Side-chain swaps in a nanobody designed against a TfoX domain protein

The target was the TfoX N-terminal domain-containing protein from Subtercola boreus.

Target sequence: MPTTEELFEALAAELLAQGAERSQMMGRPMFAVNGRMFACLSNDRLGVRLGAGTPELADALAVPGATLFSPGASKNGGGHRVWRDWASLPASAADAWPDVAGAALRHRLA

Starting nanobody, numbered sequentially along the chain: DVQLQASGGGSVQAGGSLRLSCVASQNISTFLLMGWYRQVPGSQRERVALILRDLPFYAGSVEGRFTISRDNAKNSIYLQMNNLKPEDSAVYYCRASSFRSYWGQGTQVTVSS

Modelled complex:
Amino acid sequence: MPTTEELFEALAAELLAQGAERSQMMGRPMFAVNGRMFACLSNDRLGVRLGAGTPELADALAVPGATLFSPGASKNGGGHRVWRDWASLPASAADAWPDVAGAALRHRLA
Amino acid sequence: DVQLQASGGGSVQAGGSLRLSCVASQNISTFLLMGWYRQVPGSQRERVALILRDLPFYAGSVEGRFTISRDNAKNSIYLQMNNLKPEDSAVYYCRASSFRSYWGQGTQVTVSS
Repeated sequence: MPTTEELFEALAAELLAQGAERSQMMGRPMFAVNGRMFACLSNDRLGVRLGAGTPELADALAVPGATLFSPGASKNGGGHRVWRDWASLPASAADAWPDVAGAALRHRLA
Repeated sequence: DVQLQASGGGSVQAGGSLRLSCVASQNISTFLLMGWYRQVPGSQRERVALILRDLPFYAGSVEGRFTISRDNAKNSIYLQMNNLKPEDSAVYYCRASSFRSYWGQGTQVTVSS
């Protein structure tokens, strides 16, 4: 199967070719369009902004191992902060990454 | 819209070979990811073989026995399946994706012992 790095590099190249901008968030690769972030790679997971309550977010969260995105998860006794409009997909689902990244790009361009 | 037409399935005895074909209605060089998946009734569709741009990758259960390839001139991808086993029996689906997935209708492969 393709490695996480191979999939990410191919995905990044295609995002840039379609006009996304490379950036960083806390040392993590981020992608934006018109200054608005929509995708990131962190800890072998792909984070994508799909919009709260959208069918695209529901579909992404149905992928095995997917969760809401948590950019600064902590294991203290408090709650976890999640971004309700972002999904986080594991590397084990990396063949789904092109479709969800595409949905995130389309959502941002809309 | 992109249409994918899968063919080449059939029945074969264990140890046999089959070659699956998937023809696209548009230039396949535009897809980031293409590949083959398979599904048995009651189970989730599983990855079999992918081409990421020009790099082929295989599920561990088929590595060394299956070969994925593409022919841009014919707008086609192929799956050469050798040394077939009964557990390879499934409906095989081709997929093409560049930020949106398109799926073929599937072709049945049945391997008898």

Every structure and change in binding described here was predicted by computation, and none was measured.

The first trial made the swaps L50E and R53M in CDR2 of the starting nanobody, the initial template. L50 had grazed target D95, and R53 had lain at the edge of target A10, A13 and E14. Predicted affinity fell sharply, and the swaps were dropped. The variant could not be placed reliably on the target. A glutamate beside target D95 may have been repelled, although the loss of the arginine near target E14 could also have mattered.

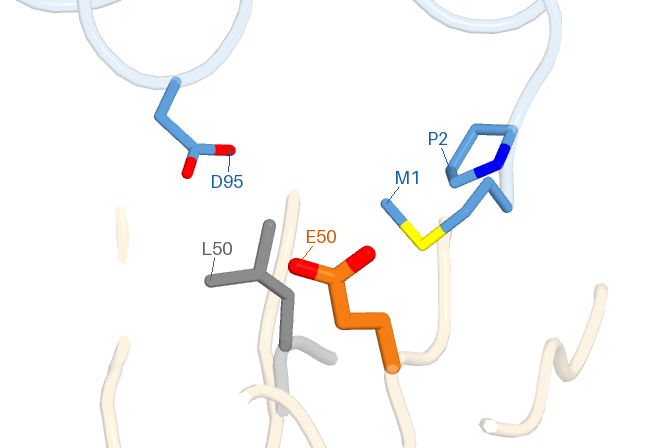
L50E near target M1, P2 and D95, with the old side chain in gray, the new one in orange and target residues in blue. In every panel, a dashed line is a polar contact in that particular model; the text follows the consensus of the predictions, so the two can differ.

The second trial combined L52F and D54S in CDR2 with R100V in CDR3. L52 had rested on target L7 and A10, D54 had no regular partner, and R100 had brushed target D99 and R106. Computed binding went up, and this variant became the template. F52 kept the leucine's contacts and also reached target A94 and P98, suggesting that the larger ring better filled a nonpolar patch between helices. S54 stayed free and V100 remained peripheral. Elsewhere, binder R53 formed a salt bridge with target E14, L32 reached that same glutamate and L55 met target P2, while S101 lost its backbone hydrogen bond to target D99. No single swap could be credited with the gain.

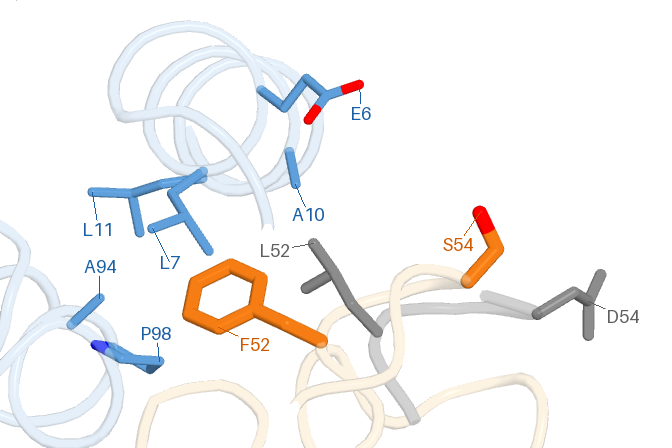
L52F and D54S with target E6, L7, A10, L11, A94 and P98.

The third trial introduced L33Y in CDR1 and F99R in CDR3. L33 had lain against target D95 and P98. F99 had nestled among target E14, L15, Q18, P98, A101 and G102, with its backbone hydrogen-bonded to R106. The pair was predicted to impair binding severely and was discarded. No dependable complex emerged. Arginine probably suited the largely nonpolar hollow poorly, and tyrosine may have crowded position 33.

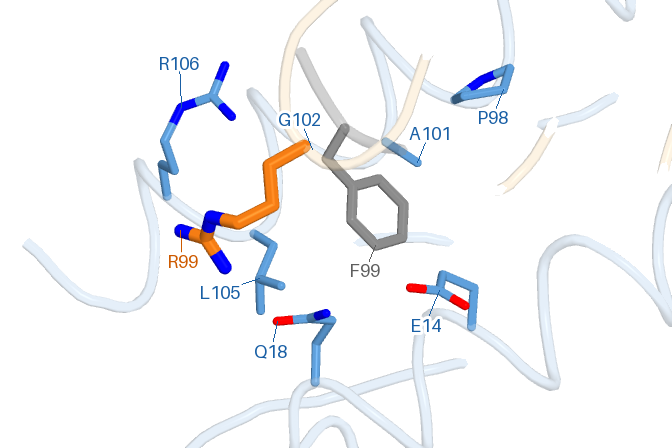
F99R laid onto the template's pose, with target E14, Q18, P98, A101, G102, L105 and R106.

In the fourth trial, L33F, L50I and L55I replaced leucines that had touched, respectively, target D95 and P98, D95 alone, and P2 and E6. Predicted affinity was lower, so the template stood. F33 spread onto target P2, L7 and A94, I50 shifted to target M1, and I55 lost steady contact. Binder L32 let go of target L11, F52 of target A94, and R53 of its salt bridge. The new ring may have gained its contacts at its neighbours' expense.

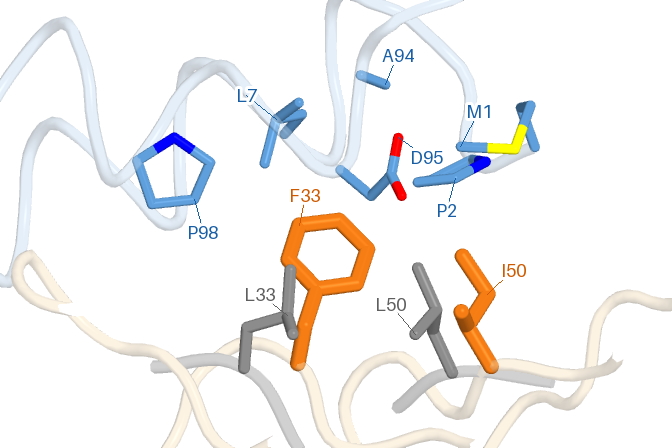
L33F and L50I with target M1, P2, L7, A94, D95 and P98.

The fifth trial paired T30S in CDR1 with R95K in CDR3. T30 had only skimmed target E14, whereas R95 had made a hydrogen bond to the backbone of target D95 and a salt bridge with target D99. Computed binding went down, and neither swap was kept. S30 had no steady partner, K95 scarcely reached either aspartate, and binder S97 lost its hydrogen bond to target D99. Lysine preserved the charge but probably could not span both sites as arginine's broad guanidinium group had.

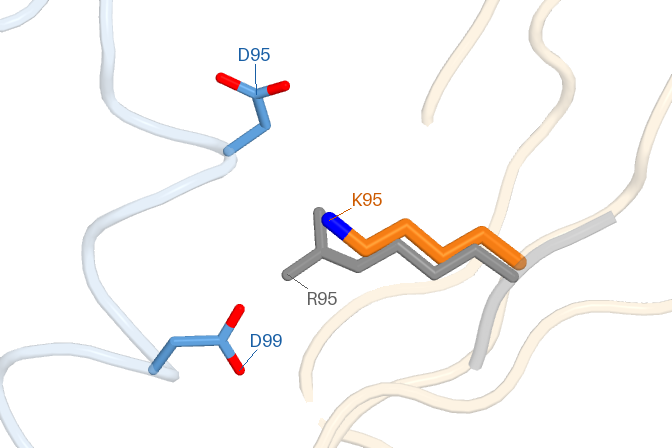
R95K with target D95 and D99.

T30A, F57S and F99N made up the sixth trial. T30 had bordered target E14, F57 in CDR2 had covered target M1 and P2, and F99 had occupied the hollow around target L15 and G102. Predicted affinity was far lower, leaving the template in place. The binding geometry was uncertain, but a small polar asparagine seemed unlikely to replace the ring's packing in the hollow.

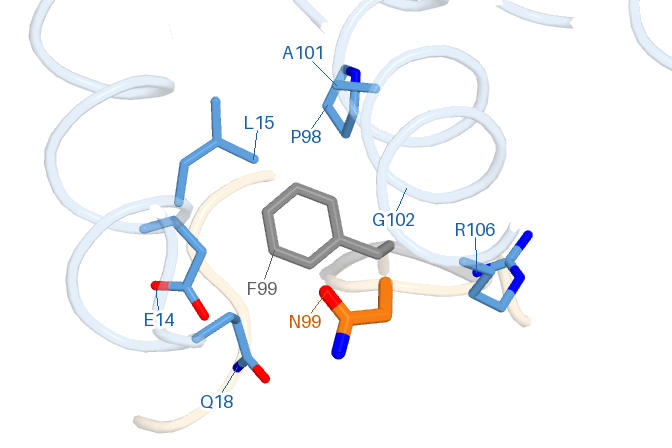
F99N laid onto the template's pose, with target E14, L15, Q18, P98, A101, G102 and R106.

The seventh trial made L32S in CDR1 together with F99Y. L32 had leaned on target A10, L11, E14 and P98, adjoining the hollow held by binder F99. These swaps were expected to reduce affinity greatly and were not retained. No well-defined arrangement was found. Serine would remove much of a nonpolar contact, and tyrosine's hydroxyl might lack room or a partner in the hollow; either could explain the result.

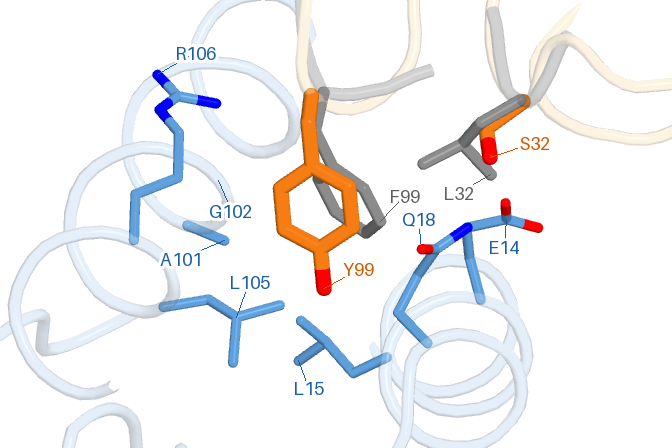
F99Y and L32S laid onto the template's pose, with target E14, L15, Q18, A101, G102, L105 and R106.

The eighth trial applied L33H and F99S, replacing the leucine on target D95 and P98 and the phenylalanine on the nearby L15 and G102. Computed binding went down steeply, and the template was kept. The new contacts could not be assigned with confidence. Both swaps put polar groups in place of hydrophobic ones, probably weakening the packing around target P98.

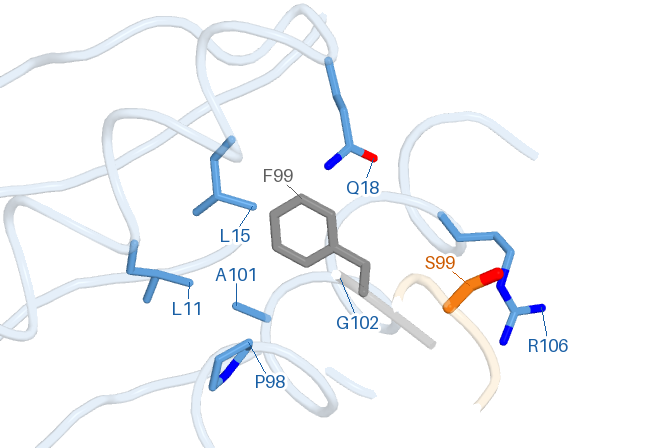
F99S with target L11, L15, Q18, P98, A101, G102 and R106.

The ninth trial combined F52W with S97D in CDR3. F52 had spanned target L7, A10, A94 and P98, and S97 had hydrogen-bonded to target D99. A large fall in predicted affinity followed, and the variant was set aside. It had no trustworthy bound structure. Tryptophan may have been too bulky for the patch, and the new aspartate would have faced the like charge of target D99.

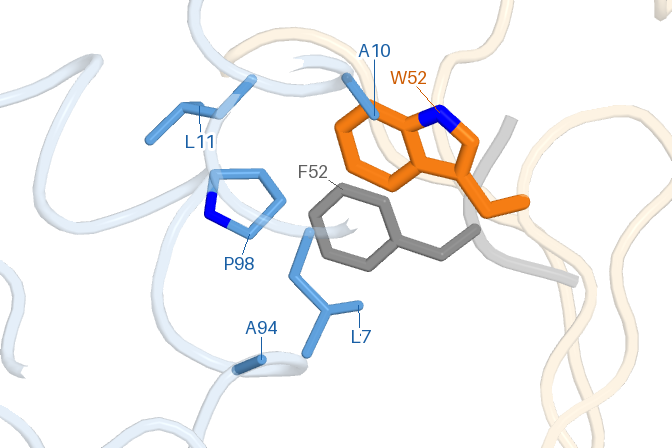
F52W laid onto the template's pose, with target L7, A10, L11, A94 and P98.

In the tenth trial, the swaps were F57Y, R95K and S101G. F57 had lain over target M1 and P2, R95 had linked target D95 and D99, and S101 in CDR3 had hydrogen-bonded to the latter. The set was predicted to impair binding and was not carried forward. Y57 kept the ring's contacts, and G101 bonded to target D99 through its backbone. K95 held the salt bridge but lacked the bond to the target D95 backbone. Binder L32 lost target L11, F52 traded target A94 and P98 for P2, and binder R47 and L50 met target M1. The nanobody may have tilted toward the target's N terminus without the arginine's anchoring.

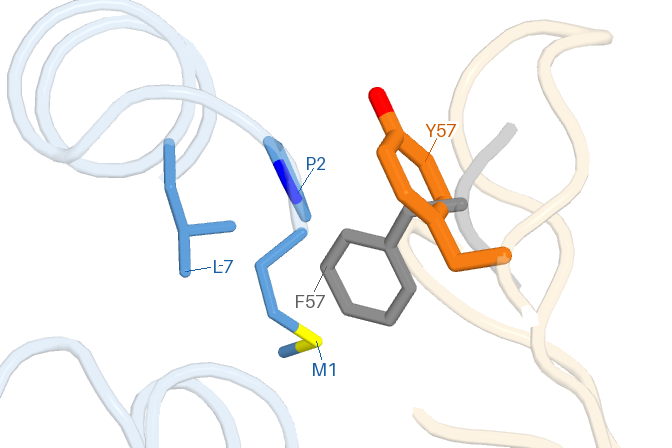
F57Y with target M1, P2 and L7.

The eleventh trial made L32M, F52N and F99A. The old side chains had all converged on target P98, also touching target L11, L7 and L15, respectively. Predicted affinity fell far below that of the template, which was retained. No convincing docking was obtained. Removing both rings probably stripped away much of the hydrophobic core, and the methionine's effect could not be separated.

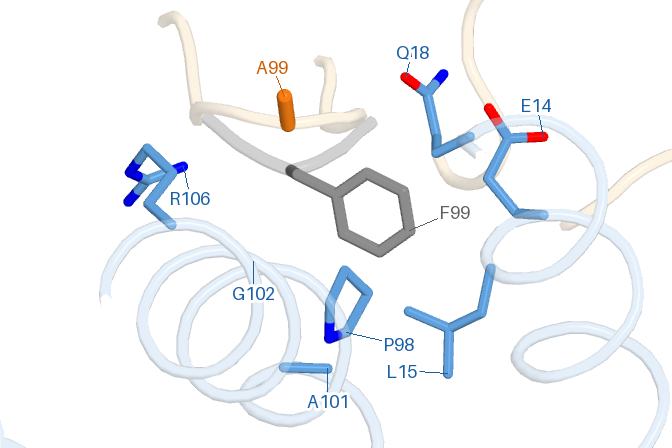
F99A laid onto the template's pose, with target E14, L15, Q18, P98, A101, G102 and R106.

The twelfth trial joined I28V in CDR1 with S54D, which restored the starting aspartate. Neither old residue had been in lasting contact with the target. Predicted affinity rose, and the variant became the template, now carrying I28V, L52F and R100V. V28 and D54 also stayed off the target, so the contacts did not explain the gain.

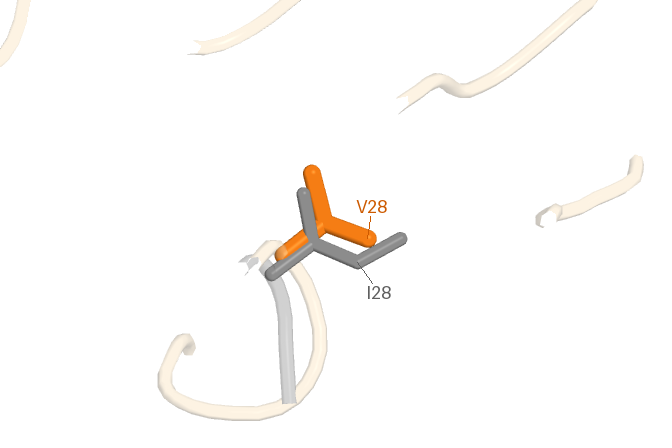
I28V, with no target residue close enough to be drawn.

The thirteenth trial returned to starting residues with F52L and V100R. F52 had touched target L7, A10, A94 and P98, and V100 had grazed target D99 and R106. Computed binding went down, so F52 and V100 stayed. L52 no longer reached target A94 or P98, and R100 placed a positive charge near target R106. Binder L55 lost target E6, although S98 gained a hydrogen bond to target E14 and F99 reached target L11. Reduced packing and charge repulsion were both plausible causes, consistent with the second trial.

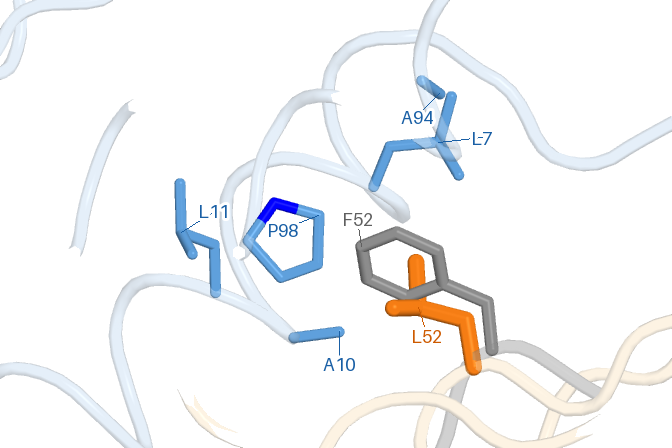
F52L with target L7, A10, L11, A94 and P98.

The fourteenth trial introduced L33A and P56T. L33 had rested on target D95 and P98, while P56 in CDR2 had brushed target P2. Predicted affinity was much lower, and the swaps were dropped. A33 kept only a faint contact with target P98, and T56 remained marginal. Binder L55 gained target L7, but L32 lost target A10 and F99 lost target A101. Alanine probably left a gap that loosened the surrounding packing.

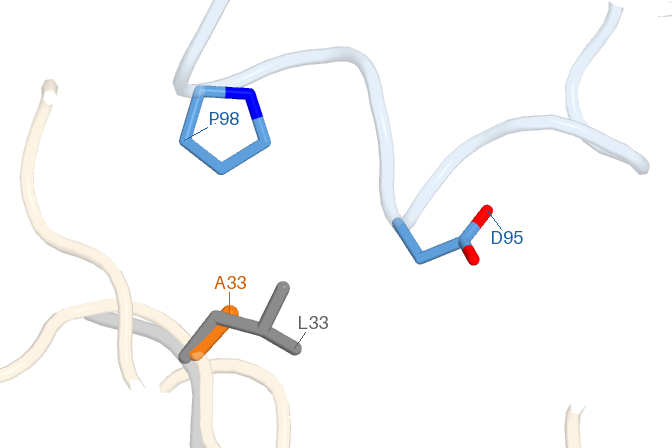
L33A with target D95 and P98.

The fifteenth trial comprised M34V, P56T and F57D. M34 in CDR1 had no regular target partner, P56 had skimmed target P2, and F57 had covered target M1 and P2. Computed binding was essentially unchanged, and the template was kept. V34 and T56 behaved like their predecessors, and D57 retained only target P2. Binder L55 gained target L7, L32 lost target A10, and framework R47 lost its hydrogen bond to target S92 and its packing on D95. The ring at 57 thus appeared dispensable, and the tolerance of P56T here pointed to L33A as the likelier cause of the preceding loss.

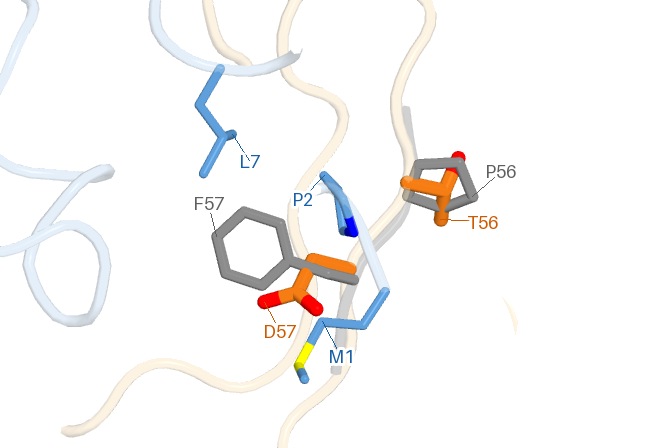
F57D and P56T with target M1, P2 and L7.

The sixteenth trial paired L50H with V100D. L50 had pressed against target D95, and V100 had sat on the fringe of target D99 and R106. The pair was expected to reduce affinity markedly and was not adopted. H50 still touched target D95 and D100 formed a salt bridge with target R106, while binder R47 lost its hydrogen bond to target S92. That bond had also vanished in the fifteenth trial without net cost, so the contacts explained little. Burying a polar histidine, or bringing an acid near target D99, may have outweighed the new bridge.

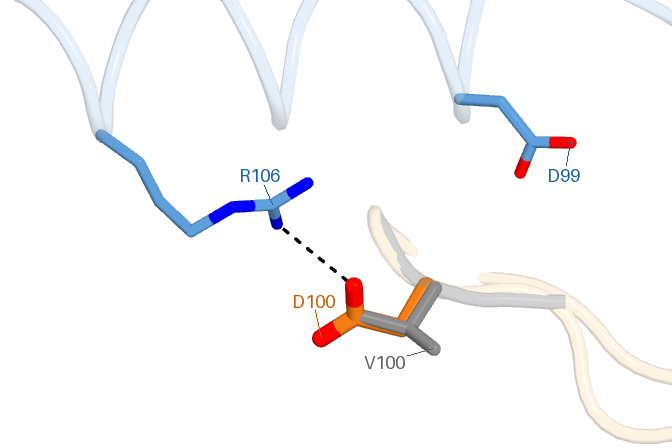
V100D with target D99 and R106.

The best design overall was that of the twelfth trial, with I28V, L52F and R100V. Its predicted affinity was far higher than that of the starting nanobody, and its interface was modelled with moderate confidence.

Final sequence: DVQLQASGGGSVQAGGSLRLSCVASQNVSTFLLMGWYRQVPGSQRERVALIFRDLPFYAGSVEGRFTISRDNAKNSIYLQMNNLKPEDSAVYYCRASSFVSYWGQGTQVTVSS

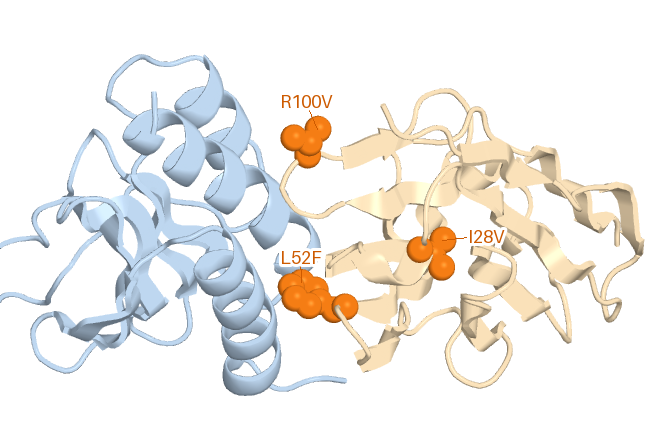
The whole final complex, with the target in pale blue, the binder in pale orange and side chains that differ from the start as orange spheres.

Taken together, the predictions favored a closely fitted hydrophobic core around target P98: leucines at binder positions 32 and 33, phenylalanine at 52 spanning target L7 to A94, and phenylalanine at 99 in the hollow by target L15 and G102. Around this core, they favored positive or hydrogen-bonding partners for the target's acids, with binder Y37 and R47 on target D95, binder R95, S97 and S101 on target D99, and binder R53 on target E14. Leucine at 50 and a neutral valine at 100 accompanied the best results, while positions 56 and 57 tolerated change.

The predictions disfavored variants that replaced binder F99, altered the size or polarity of L33 or F52, substituted lysine for R95, or put an acid at 50, 97 or 100, near the target's aspartates. Because every trial combined swaps, these preferences at single positions remained inferences.